Side-chain substitutions in a minibinder for SpoVG

The target is the bacterial putative septation protein SpoVG: MTITDVRVRKITKEGKMKAVVSITLDEEFVVHDIKVIEGEKGLFIAMPSRRASDGEYRDIAHPINTGTRGRIQQMILDAYEKAVMQETEDMEEIEDVEETANREEAE

The starting design is a helical minibinder of 87 residues: SRKAVRRLAKKIIEDVANNAVAMLQRGEEVDEETFLELIFAALDYYVDDRPELGFTQDDYKKITKMYFKILKKAKELAKKKYKAANQ

Predicted complex (target, then binder):
């Protein structure tokens, strides 16, 4: 089973919940609402879950072995880092234009 | 509102603490990552799955910014509940 697409849907720069992600498996199956979370040891992923009738939260989709979990997590984190880099570059371009305009007016 | 955010945080803290106690009673470890997973799972449940409770996406956003206080209180409540259950 191969991840064929990773879509970073939402990036939050404040707080510990950093992004919401969807993955596509073998071009045939999608898992939505995977979260990228910052913990003490760095970023990790949380699989989507629901609240069961006993009040416990249980994953509705999850990898069943550590090799698969590690591979999925690394691919998602790589996609997240690329998305953050692109967003940062876009914001720097906007700020540079604003800074230049403000300096010219002051001069 | 501030009242809604406090009510939401309280619901999250109670659920997270109860989940952590159940895991501890089964002999499972409950680390910070697990607490964070539970916090965001409960947040999704109360805001997205229970819209009749009236929590908004603005309330959701405020919780994500104050997660540190929620995490601290959930850990404290879990320890208290676990101790009480073993006495």
């Amino acid at each position: 089973m191969t991840i064929t697409d990773v879509r970073v849907r939402k990036i939050t720069k404040e707080g510990k919940m950093k992004a919401v992600v969807s993955i596509t498996l073998d071009e045939e199956f999608v898992v939505h609402d995977i979260k990228v979370i910052e913990g003490e040891k760095g970023l990790f992923i949380a699989m989507p879950s629901r609240r069961a009738s006993d009040g416990e939260y249980r994953d509705i989709a999850h990898p069943i072995n550590t090799g698969t979990r590690g591979r999925i997590q690394q691919m998602i984190l790589d996609a997240y880092e690329k998305a953050v880099m692109q967003e940062t570059e876009d914001m720097e371009e906007i700020e540079d234009v604003e800074e230049t305009a403000n300096r010219e007016e002051a001069e | 509102s501030r009242k809604a955010v406090r009510r939401l945080a309280k619901k999250i803290i109670e659920d997270v603490a109860n989940n952590a106690v159940a895991m501890l009673q089964r002999g499972e470890e409950v680390d910070e990552e697990t607490f964070l997973e539970l916090i965001f799972a409960a947040l999704d449940y109360y805001v997205d799955d229970r819209p009749e409770l009236g929590f908004t996406q603005d309330d959701y956003k405020k919780i994500t910014k104050m997660y540190f206080k929620i995490l601290k209180k959930a850990k404290e409540l879990a320890k208290k509940k676990y101790k009480a259950a073993n006495q």

The site on SpoVG spans several strands and their adjoining loops. Binder helix 1 meets target Arg51, Glu56 and Tyr57. Helix 2 lies across the strands, touching target Lys35, Ile37, Phe44, Ala46 and Tyr57, while helix 3 sits by the target loop running from Glu14 to Met17. All structures and binding effects described here are computed rather than measured. Each design is compared with the reference, meaning the best design up to that point, beginning with the starting sequence.

1. What does Ala42Phe do in binder helix 2? Predicted affinity falls sharply, and Ala42 stays. The alanine's methyl group rests against target Tyr57, whereas with phenylalanine the model cannot place the binder reliably. There are no trustworthy new contacts to examine, but a likely explanation is that the space beside the tyrosine is too small for an added ring.

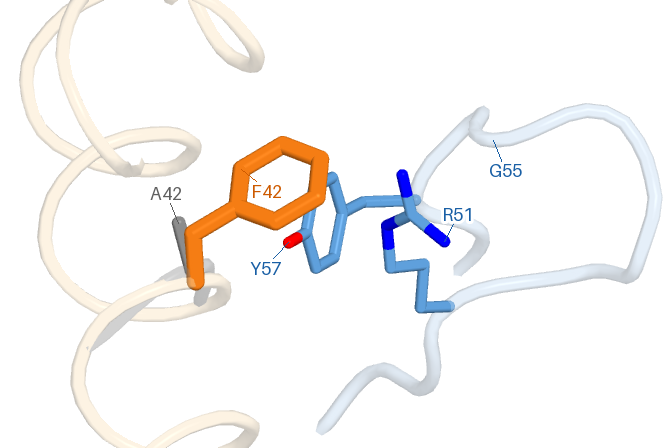
Ala42Phe laid onto the reference pose, with the old side chain in gray, the new one in orange, and target Arg51, Gly55 and Tyr57 in blue. These views use one predicted model apiece and draw its polar contacts as dashes; only those that persist from model to model count as bonds in the text.

2. How does Asp15Tyr fare in helix 1? By the model, this design is much less likely to bind, so the reference is unchanged. Binder Asp15 forms a salt bridge with target Arg51 and both hydrogen-bonds to and packs against target Tyr57. The tyrosine design has no dependable pose. Its bulky, neutral ring probably cannot replace a compact carboxylate that serves both neighbours.

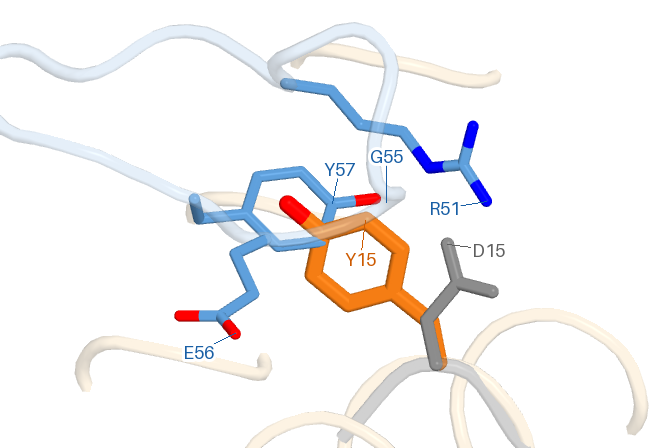
Asp15Tyr laid onto the reference pose, near target Arg51, Glu56 and Tyr57.

3. What follows from Glu33Trp in helix 2? The design is expected to be a weaker binder and is set aside. Binder Glu33 lies against target Phe44, but with tryptophan the binding arrangement becomes uncertain. Pairing aromatic rings can be favorable, yet it requires suitable room and orientation, which this position may not offer.

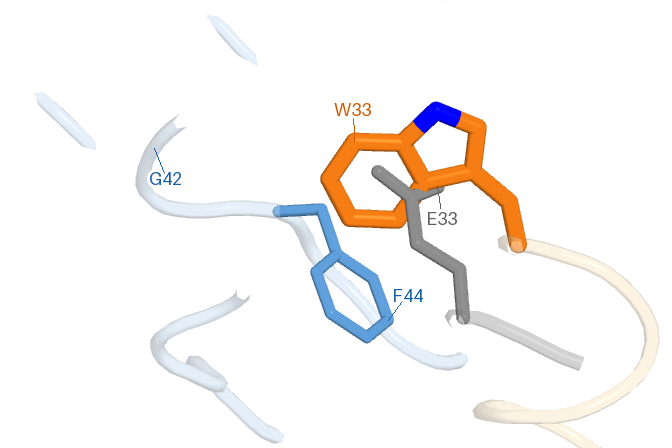
Glu33Trp beside target Gly42 and Phe44.

4. What is the effect of Phe40Asp, also in helix 2? Predicted affinity falls steeply, and the reference keeps Phe40. The binder's ring nestles against target Met17, Lys35 and Ile37, while the aspartate design cannot be positioned with confidence. Those target side chains offer considerable nonpolar surface, so a short acid would presumably cover less of it and be costly to strip of water.

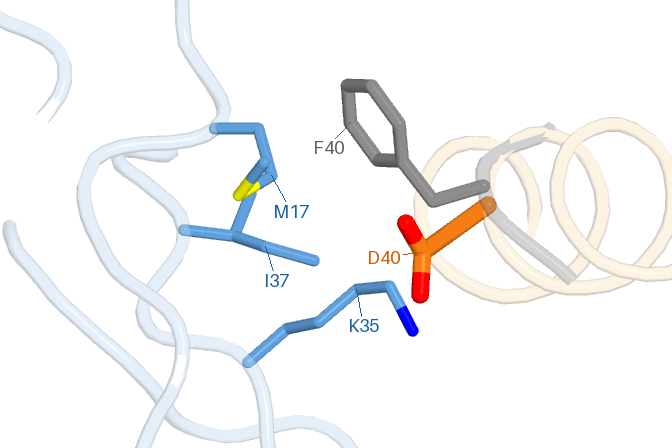
Phe40Asp laid onto the reference pose, among target Met17, Lys35 and Ile37.

5. How does the binder respond to Glu37His in helix 2? It is more likely to bind, by the model, and this design becomes the reference. Binder Glu37 packs against target Phe44 and Ala46. Histidine gives up Phe44, keeps Ala46, and hydrogen-bonds to target Ser49, Asp59 and the backbone of Met47. The benefit plausibly comes from replacing an acid with a group that can donate hydrogen bonds to this polar patch.

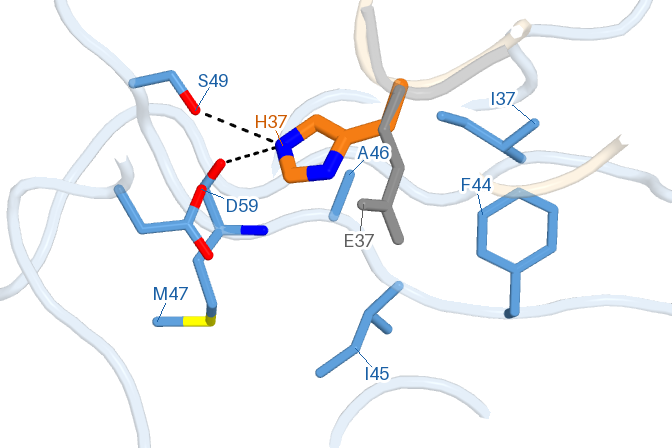
Glu37His with target Phe44, Ala46, Met47, Ser49 and Asp59.

6. What happens with His37Arg at the same position? Predicted affinity rises, and Arg37 is carried forward. The arginine still touches target Ala46 but exchanges the histidine's hydrogen bonds for a salt bridge with target Asp59. A long, positive side chain may suit the nearby acid better. Other contacts shift too: binder Asn19 hydrogen-bonds to target Glu56 in place of the Gly55 backbone, while binder Glu32 and Leu38 stop packing against target Glu40 and Tyr57, respectively.

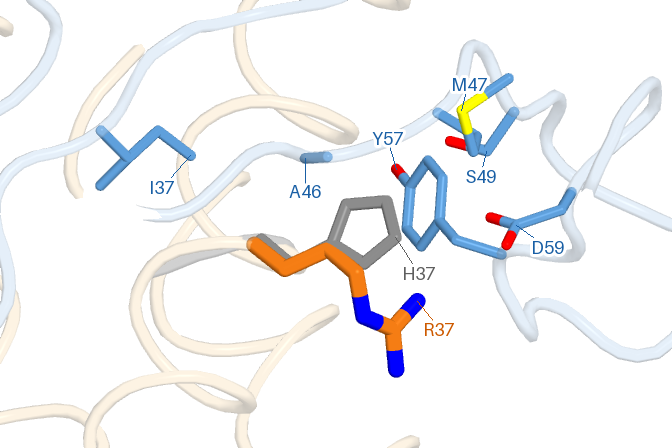
His37Arg with target Ala46, Met47, Ser49 and Asp59.

7. Does Glu33Leu in helix 2 make a difference? A much weaker binder is expected, so Glu33 remains. Leucine touches target Phe44 just as glutamate does, which leaves the drop unexplained locally. Elsewhere, binder Glu32 loses its hydrogen bond to the target Glu40 backbone, and binder Phe40 loses contact with target Lys16 and Lys35. The nonpolar replacement may alter how the whole helix sits.

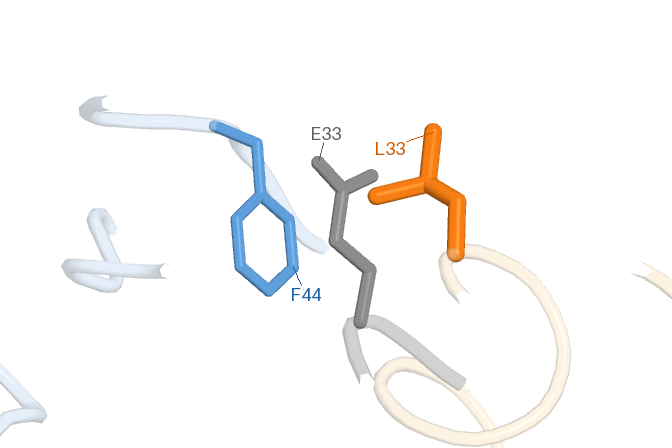
Glu33Leu next to target Phe44.

8. What comes of Thr64Asn in helix 3? This design is expected to be a stronger binder and takes over as the reference. Binder Thr64 only grazes target Gly15 and Lys16. Asparagine hydrogen-bonds to the target backbone at Glu14, Lys16 and Met17, and packs against Gly15 and Met17. Its amide, both a donor and an acceptor, seems well matched to the loop's exposed peptide groups. Packing also appears between binder Lys65 and target Glu14, and returns between binder Glu32 and target Glu40.

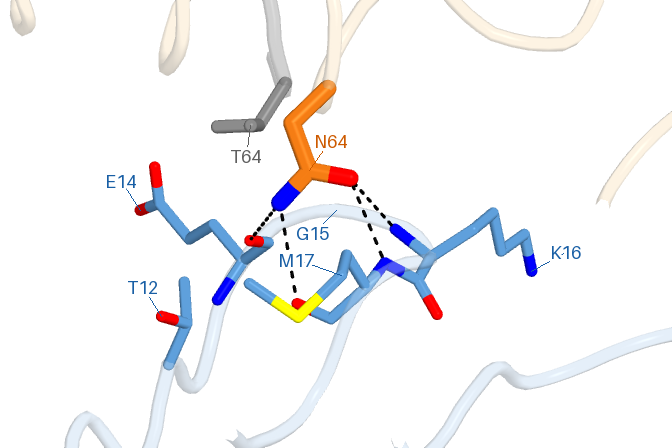
Thr64Asn by target Glu14, Gly15, Lys16 and Met17.

9. How does Tyr67Ala, a turn further along helix 3, compare? Predicted affinity rises, and Ala67 joins the reference. Both side chains touch target Lys16. With alanine, binder Phe68 comes into contact with target Lys16 and Gly39, and binder Asn64 gains a backbone-to-backbone hydrogen bond with Lys16 while losing its bond to target Glu14. Removing the ring probably lets the helix settle closer to the target.

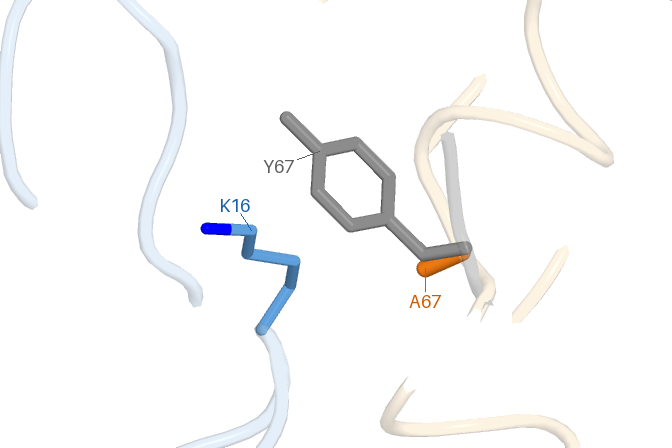
Tyr67Ala beside target Lys16.

10. And what of Ala67Trp at that position? The model makes this design less likely to bind, and Ala67 is retained. Tryptophan reaches target Gly15 as well as Lys16, and binder Leu36 also picks up Lys16. However, binder Phe68 leaves target Lys16 and Gly39, and binder Asn64 trades its backbone-to-backbone bond with Lys16 for the earlier one to target Glu14. This reversal supports the idea that bulk here holds the neighbours away.

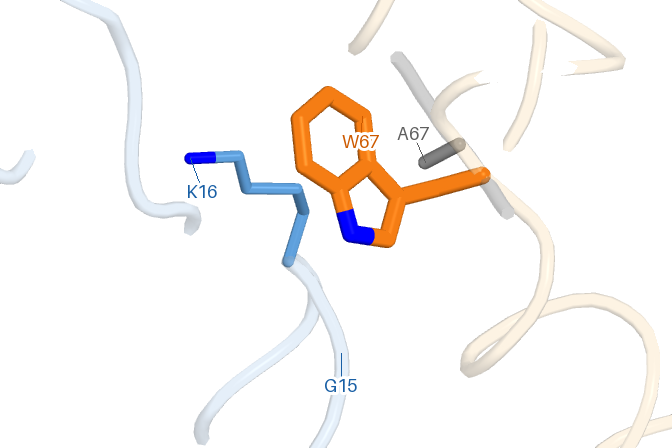
Ala67Trp beside target Gly15 and Lys16.

11. What does the charge reversal Glu33Lys do in helix 2? Predicted affinity is about the same, and the reference stands. Lysine leans on target Phe44 as glutamate does. Binder Glu32 and Leu38 gain contact with target Gly39 and Tyr57, respectively, and binder Asn19 moves a hydrogen bond from target Glu56 to the Gly55 backbone. Taken with tryptophan and leucine, this suggests that position 33 suits a flexible chain with a charged tip of either sign.

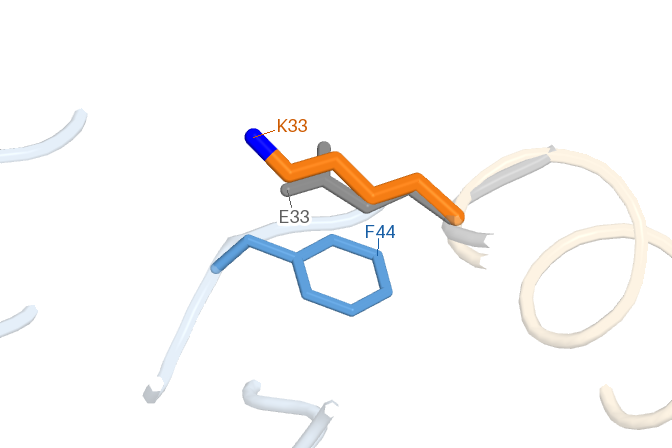
Glu33Lys next to target Phe44.

12. How does Glu32Asp, near the start of helix 2, turn out? By the model it is about as likely to bind, so Glu32 stays. The shorter acid loses the packing and backbone hydrogen bond that glutamate makes with target Glu40, yet remains near that residue's negative charge. Those contacts apparently add little, perhaps because they bring like charges together.

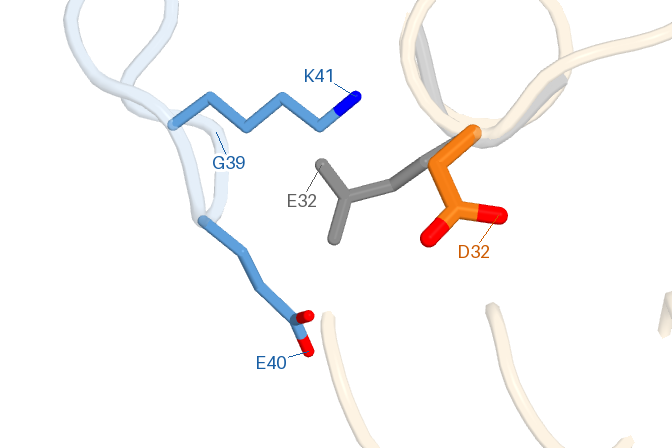
Glu32Asp with target Gly39, Glu40 and Lys41.

13. What is the result of Asn64Tyr in helix 3? There is a large fall in predicted affinity, and Asn64 is kept. Tyrosine touches target Met17 but loses the Gly15 contact and the hydrogen bonds to the loop backbone. Binder Tyr60, Lys65 and Phe68 also stop packing against target Met17, Glu14 and Gly39, respectively. Binder Arg37 gains contact with target Phe44 and a bond to the Ile45 backbone, evidently without compensating. The ring seems too large to fit where the amide does.

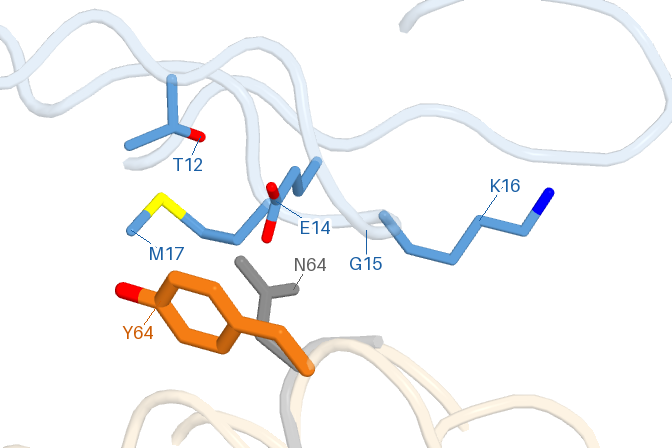
Asn64Tyr by target Glu14, Gly15, Lys16 and Met17.

14. Does Ala22Gly in helix 1 change the picture? The design is expected to bind about equally well and is not carried forward. Alanine and glycine alike only brush target Glu56, so the methyl group appears to contribute little. Glycine generally makes helices less stable, but no clear penalty shows here.

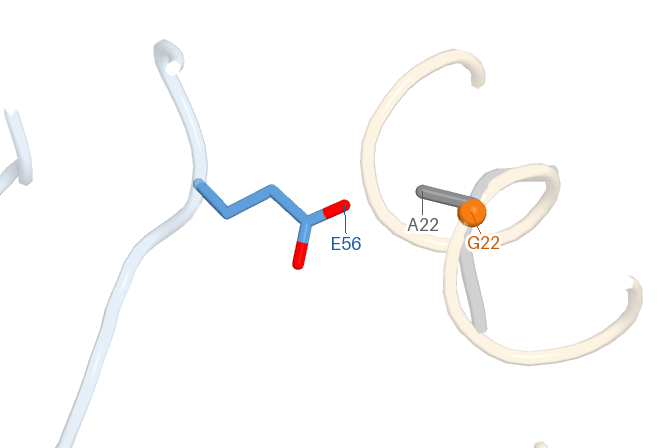
Ala22Gly near target Glu56.

15. What happens when helix 1 carries Arg26Leu? Predicted affinity holds roughly steady, leaving the reference in place. Binder Arg26 forms a salt bridge with target Glu56, whereas leucine has no lasting target contact. Binder Asn19 switches from target Glu56 to the Gly55 backbone, and binder Tyr60 leaves target Met17, while binder Glu32 and Arg37 pick up target Gly39 and Phe44, respectively. Either the salt bridge is worth little or these shifts offset its loss.

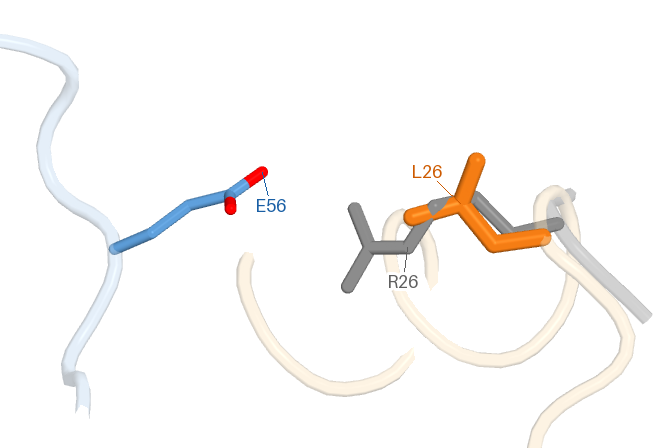
Arg26Leu near target Glu56.

16. How does the polar alternative Arg26Asn fare? It is about as likely to bind, by the model, and Arg26 remains. Asparagine makes no consistent contact with the target, so the salt bridge to target Glu56 disappears, as does binder Asn19's hydrogen bond to that residue. Together with the leucine design, this suggests a dispensable bridge, as is common where water competes for charged groups.

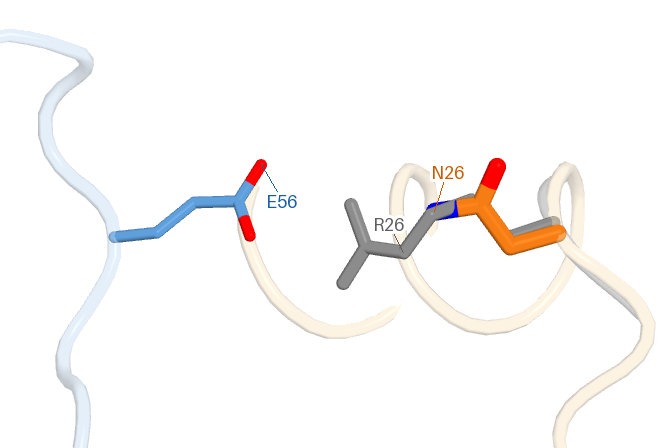
Arg26Asn near target Glu56.

17. What does Lys65Ile do in helix 3? A binder of similar strength is expected, and the reference keeps Lys65. The lysine both packs against target Glu14 and forms a salt bridge with it. Isoleucine preserves only the packing, which implies that the charge pairing adds little here.

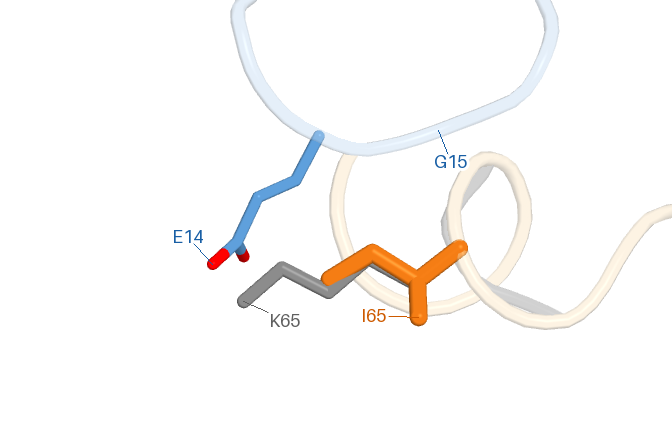
Lys65Ile beside target Glu14 and Gly15.

The best of the series is design 9, which differs from the start by Glu37Arg/Thr64Asn/Tyr67Ala. It is expected to be a much stronger binder than the starting design, and its interface is modelled with confidence.

Its sequence is: SRKAVRRLAKKIIEDVANNAVAMLQRGEEVDEETFLRLIFAALDYYVDDRPELGFTQDDYKKINKMAFKILKKAKELAKKKYKAANQ

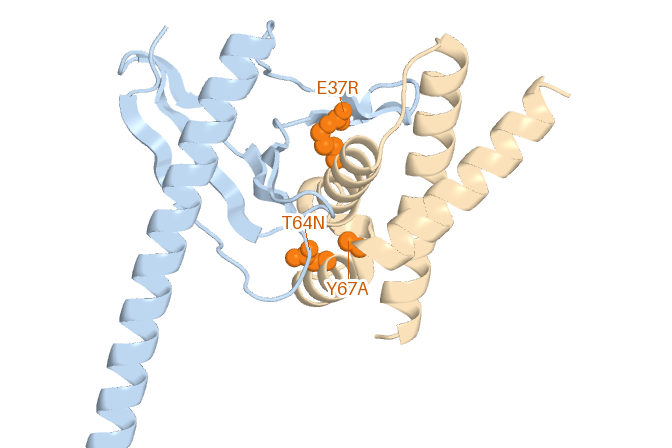
The whole final complex, with the target in pale blue, the binder in pale orange, and the side chains of Glu37Arg/Thr64Asn/Tyr67Ala as orange spheres.

Against the SpoVG strands, the predictions favor a large nonpolar side chain at binder position 40, where phenylalanine covers target Lys16, Met17, Lys35 and Ile37. They also favor an acid at binder position 15 for target Arg51 and Tyr57, and a small residue at 42 beside that tyrosine. At binder position 37, hydrogen-bond donors do better than glutamate, with arginine ahead of histidine. Its salt bridge to target Asp59 is absent from the final model, which retains only the Ala46 packing, so the reason remains tentative.

Against the target loop from Glu14 to Met17, the favored pairing is a compact amide at binder position 64 to bond with the backbone, and a small side chain at 67. Binder positions 22, 26, 32 and 65 tolerate the substitutions tried, even where a salt bridge is lost. The predictions argue against large rings at binder positions 15, 42, 64 and 67, an acid at 40, and leucine or tryptophan at 33, where they favor a flexible, charged side chain.